Biochemist: A glutamate on one of the target's helices is held by both its backbone and its side chain in this nanobody complex. The target is a bacterial four-helix bundle protein: MPGRKYGDFRDLEVWQQCREIRREIWQLAKTFPNTEKFRLSDQMIRSSRSATDCIAEGYGRYHYQENIQFCRHARGSLFELMNQVDTVLDCGYTNEQYSNKLIDKIQNAIRTLNGYIRYLQNQKESAKQKNSKT

The starting nanobody, numbered sequentially rather than by an antibody scheme, is: EVQLVESGGGLVQAGGSLRLFCAASGFPVSDYNVAWLRQAPGKRREWVALIQNDDFETYADSVKDRFTISRDNAKNTVSLQMNSLKPEDTAIYFCARRKNFQLDLWGQGTQVTVSS

How do they meet?

Structural biologist: Every structure and outcome here is computed, and none is measured. That glutamate is the target's Glu13. The binder's CDR3 runs along Asp11 to Glu13 and reaches Tyr119, while its framework meets the target's N-terminal loop and helical charges such as Arg23 and Lys105.

Biochemist: With that as the parent, what about methionine in place of the binder's Leu103?

Structural biologist: This CDR3 leucine makes a backbone-to-backbone hydrogen bond with the target's Asp11. The change brings a large predicted loss, and no reliable complex emerges. Methionine has the same backbone groups, so the leucine's shape may help position the loop.

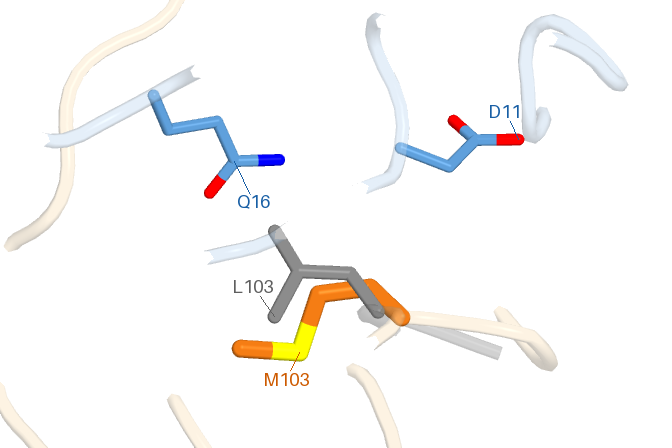
Methionine in place of Leu103 near Asp11 and Gln16, with the old side chain gray, the new one orange and target residues blue. These views use one predicted model apiece and draw its polar contacts as dashes; the text counts only contacts that most of the models share.

Biochemist: And arginine in place of the binder's Thr58?

Structural biologist: The threonine, in CDR2, has no consistent contact with the target. The design outperforms the parent in silico and replaces it. Arginine just grazes the target's Asn108, while the binder's Gly107 loses its backbone hydrogen bond to the target's Arg4. Longer reach may help, but so faint a contact explains little.

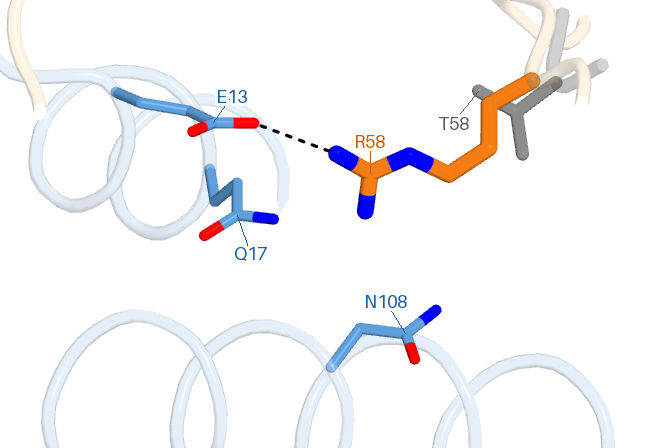
Arginine in place of Thr58, with the target's Glu13, Gln17 and Asn108.

Biochemist: What does histidine in place of the binder's Leu50 do?

Structural biologist: Leu50, also in CDR2, only brushes the target's Glu13. The predicted effect is strongly negative, with no dependable binding arrangement. Histidine could in principle hydrogen-bond to a glutamate, but this parent's surroundings may not accommodate it.

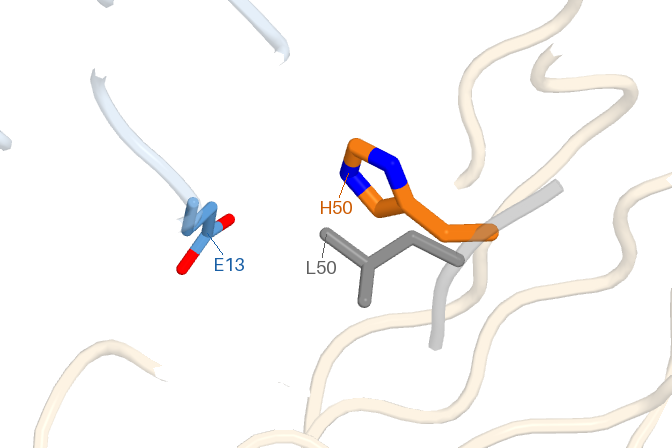
Histidine in place of Leu50, beside the target's Glu13.

Biochemist: How about serine in place of the binder's Phe56?

Structural biologist: This CDR2 ring makes no lasting contact with the target. The design is predicted to bind more weakly. Serine makes none either, and the binder's Gln102 stops resting against the target's Leu12, so the effect may travel indirectly through the loops.

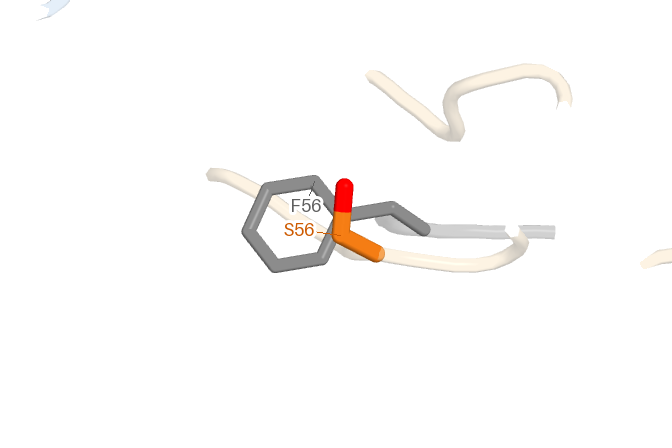
Serine in place of Phe56, with no target residue near enough to draw.

Biochemist: Suppose the binder has methionine in place of Gln102 and glutamate in place of Asp104?

Structural biologist: Both sit in CDR3, where Gln102 lies against the target's Leu12 and Asp104 skims its Lys5. Together they give a large predicted loss, and the complex becomes uncertain. Methionine gives up a polar amide and glutamate extends a charge outward; either could be responsible.

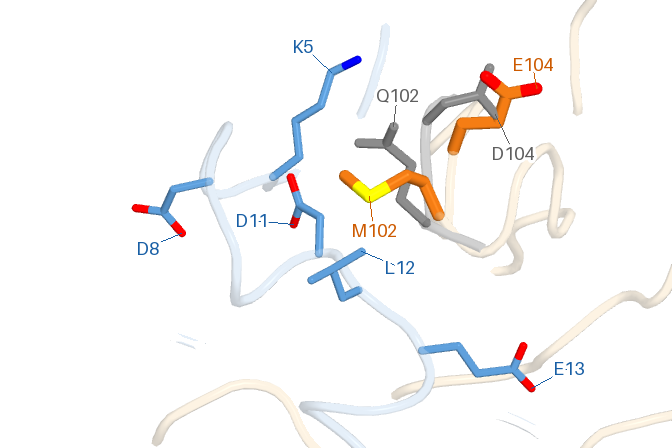
Methionine in place of Gln102 and glutamate in place of Asp104, with the target's Lys5, Asp11 and Leu12.

Biochemist: And phenylalanine in place of the binder's Leu103?

Structural biologist: The leucine's backbone pairs with the target's Asp11. This design underperforms badly in silico and has no trustworthy placement. The ring is still hydrophobic, but may be too broad and rigid for the space leucine fills.

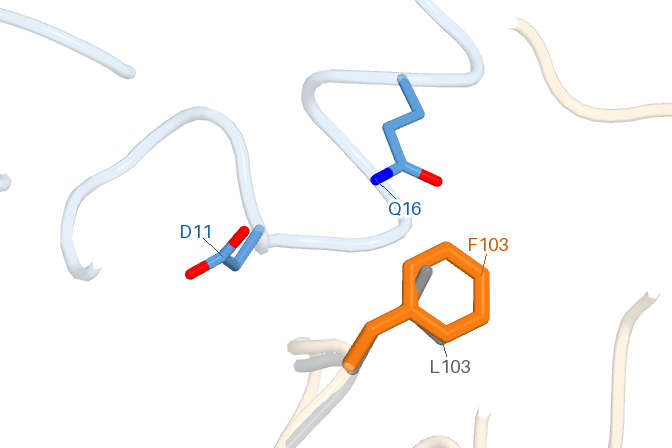
Phenylalanine in place of Leu103, laid onto the parent's pose near the target's Asp11 and Gln16.

Biochemist: What happens with asparagine in place of the binder's Arg58 and valine in place of its Lys99?

Structural biologist: Arg58 lightly touches the target's Asn108, and Lys99, in CDR3, has no regular partner on the target. Binding is predicted to be much weaker, with no convincing complex. The changes remove two long, positive side chains, and their effects cannot be separated.

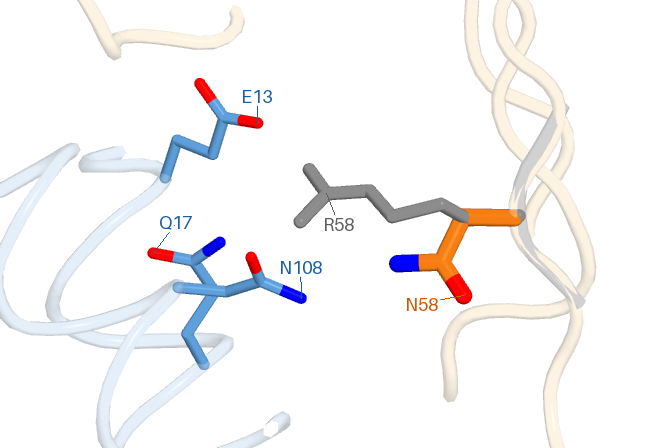
Asparagine in place of Arg58, laid onto the parent's pose with the target's Glu13, Gln17 and Asn108.

Biochemist: What about glutamine in place of the binder's Leu103?

Structural biologist: The parent still has leucine's backbone bond to the target's Asp11. The predicted effect is strongly negative, and the binder finds no reliable position. A polar amide is presumably a poor substitute for a compact, branched hydrocarbon here.

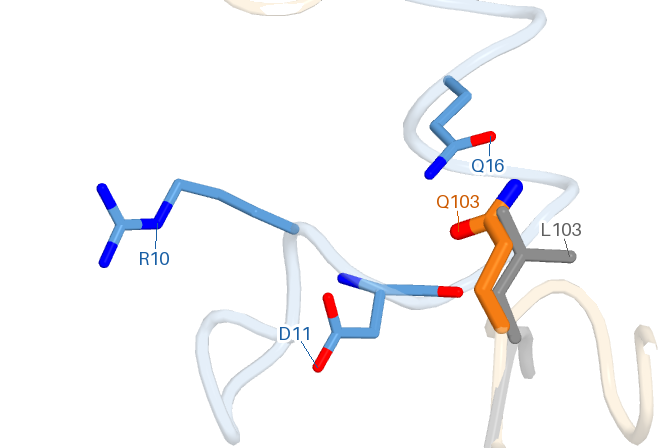
Glutamine in place of Leu103, laid onto the parent's pose with the target's Arg10, Asp11 and Gln16.

Biochemist: And isoleucine in place of the binder's Gln102?

Structural biologist: The glutamine nestles against the target's Leu12. The result is a large predicted loss, without a credible docked structure. A hydrophobic residue might seem suited to a leucine neighbor, but both the isoleucine and methionine designs falter, hinting that glutamine's polar tip or particular shape matters.

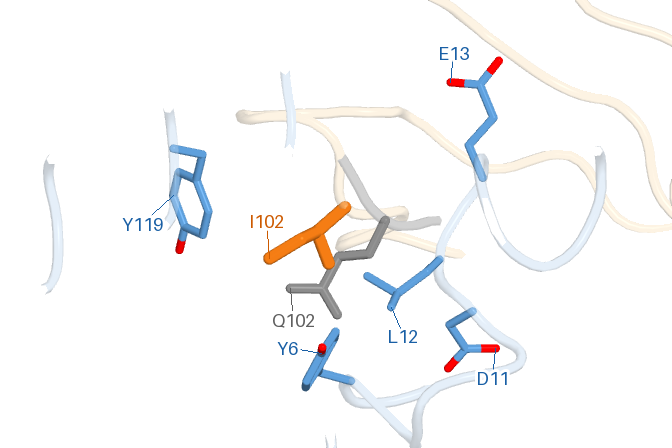
Isoleucine in place of Gln102, with the target's Tyr6, Leu12, Glu13 and Tyr119.

Biochemist: How does alanine in place of the binder's Arg98 fare?

Structural biologist: This CDR3 arginine presses against the target's Glu13 and forms a salt bridge with it. The design is predicted to bind much more tightly and becomes the parent, keeping Arg58. Alanine still touches Glu13, and the binder's Asn33, in CDR1, gains a hydrogen bond to that glutamate. The arginine's bulk may have cost more than its salt bridge supplied, with alanine making room for another partner.

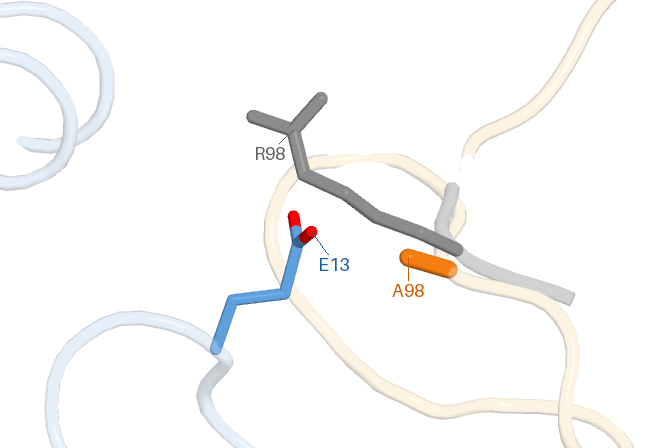
Alanine in place of Arg98, beside the target's Glu13.

Biochemist: What about asparagine in place of the binder's Lys99?

Structural biologist: The lysine has no persistent contact with the target. The design underperforms in silico. Asparagine has no such contact either, so the interface offers no explanation; loop shape or overall charge may be involved.

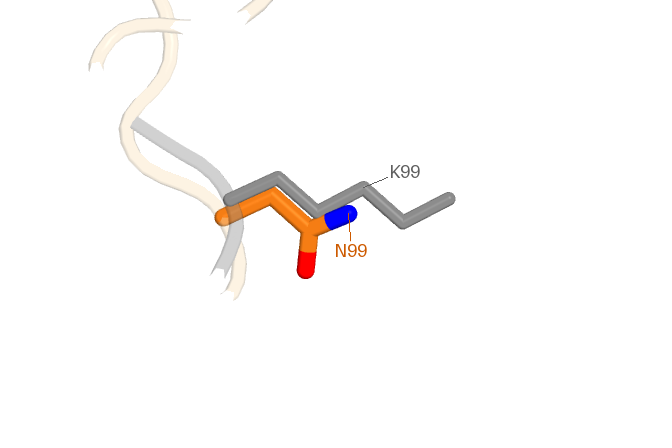
Asparagine in place of Lys99, with no target residue near enough to draw.

Biochemist: And isoleucine in place of the binder's Leu103?

Structural biologist: Leucine again pairs its backbone with the target's Asp11. There is a large predicted loss, even though isoleucine keeps that hydrogen bond. These isomers differ only in where they branch, so together with methionine, phenylalanine and glutamine, the result suggests a need for leucine's exact shape.

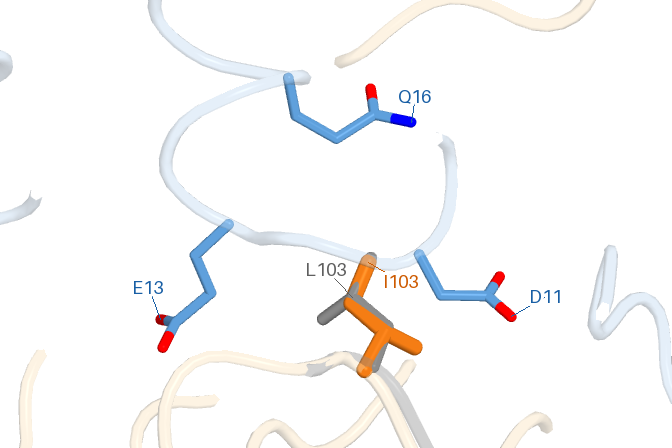
Isoleucine in place of Leu103, with the target's Asp11, Glu13 and Gln16.

Biochemist: Suppose the binder has methionine in place of Asn33 and histidine in place of Phe101?

Structural biologist: Asn33 hydrogen-bonds to the target's Glu13. Phe101, in CDR3, pairs its backbone with that of Glu13 and sits against the target's Gly115, Tyr116 and Tyr119. The predicted effect is strongly negative, leaving no well-defined complex. Methionine cannot donate asparagine's hydrogen bond, and histidine is smaller and more polar than phenylalanine, so either or both could be at fault.

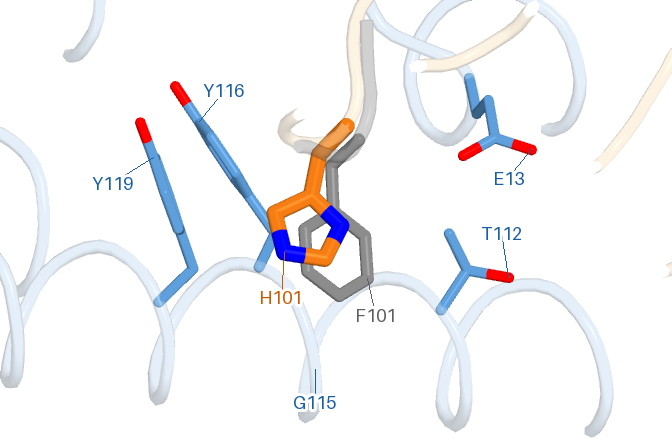
Histidine in place of Phe101, laid onto the parent's pose with the target's Glu13, Gly115, Tyr116 and Tyr119.

Biochemist: What about tyrosine in place of the binder's Phe56 and isoleucine in place of its Phe101?

Structural biologist: Phe56 stays largely clear of the target, while Phe101 has its backbone bond to Glu13 and covers the glycine and tyrosines. This design is predicted to bind far more weakly, and its placement is unresolved. A glycine leaves a hollow on a helix that may suit a flat ring better than isoleucine, though Tyr56 could also contribute.

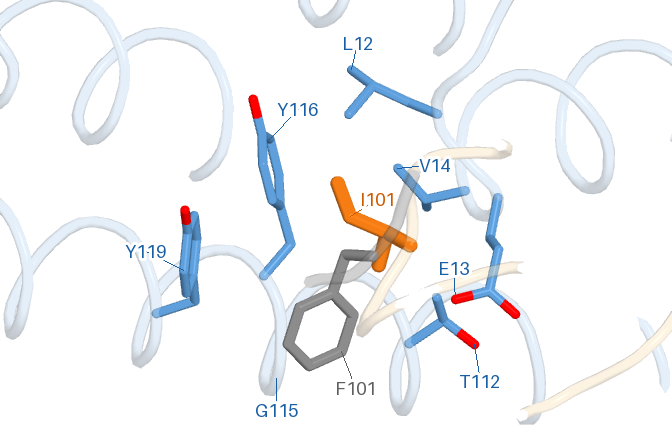
Isoleucine in place of Phe101, laid onto the parent's pose with the target's Glu13, Gly115, Tyr116 and Tyr119.

Biochemist: And histidine in place of the binder's Leu50, with tyrosine in place of its Gln52?

Structural biologist: In CDR2, Leu50 grazes the target's Glu13 and Gln52 has no steady partner. The pair gives a predicted gain and is kept. His50 hydrogen-bonds to Glu13, Tyr52 to the target's Gln17, and the binder's Gln39 to the backbone of the target's Gly3. Histidine alone gave a large predicted loss while Arg98 was present, so the room left by Ala98, the new tyrosine, or both may let it fit. Neither change can take sole credit.

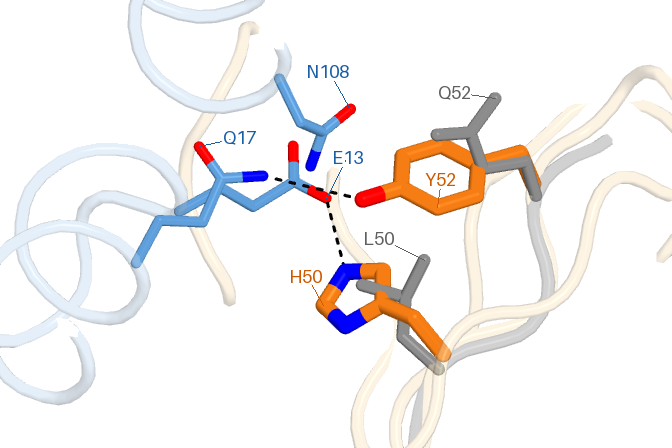
Histidine in place of Leu50 and tyrosine in place of Gln52, with the target's Glu13, Gln17 and Asn108.

Biochemist: Which design is best overall?

Structural biologist: The one carrying His50, Tyr52, Arg58 and Ala98, which far outperforms the start in silico and has a confidently modelled interface. Its sequence is: EVQLVESGGGLVQAGGSLRLFCAASGFPVSDYNVAWLRQAPGKRREWVAHIYNDDFERYADSVKDRFTISRDNAKNTVSLQMNSLKPEDTAIYFCARAKNFQLDLWGQGTQVTVSS

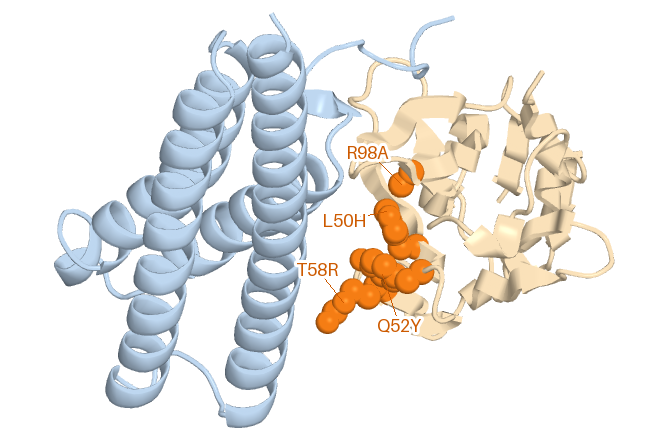
The final complex, with the target pale blue, the binder pale orange and the side chains that differ from the start as orange spheres.

Biochemist: So what does this target want from a binder?

Structural biologist: The predictions favor surrounding the target's Glu13 with hydrogen-bonding side chains, the binder's Asn33 and His50, beside a small residue at 98. They favor a CDR3 that pairs its backbone with the target's Asp11 and Glu13, with leucine at 103, glutamine at 102 against Leu12, and probably phenylalanine at 101 over Gly115, Tyr116 and Tyr119. In CDR2, Tyr52 offers a hydrogen bond to the target's Gln17, and Arg58 ends up against Asn108, salt-bridged to the target's Asp104 despite the nearby Arg111.

The framework contributes too: Arg45 and Trp106 lie on the target's N-terminal loop, while Glu46 and Asp61 pair with its Arg23 and Lys105, though no change tests these. The predictions argue against arginine at 98, even with its salt bridge, and against substitutes for Leu103 or Gln102. They also discourage shortening Phe56 or Lys99 merely because they make no steady contact with the target.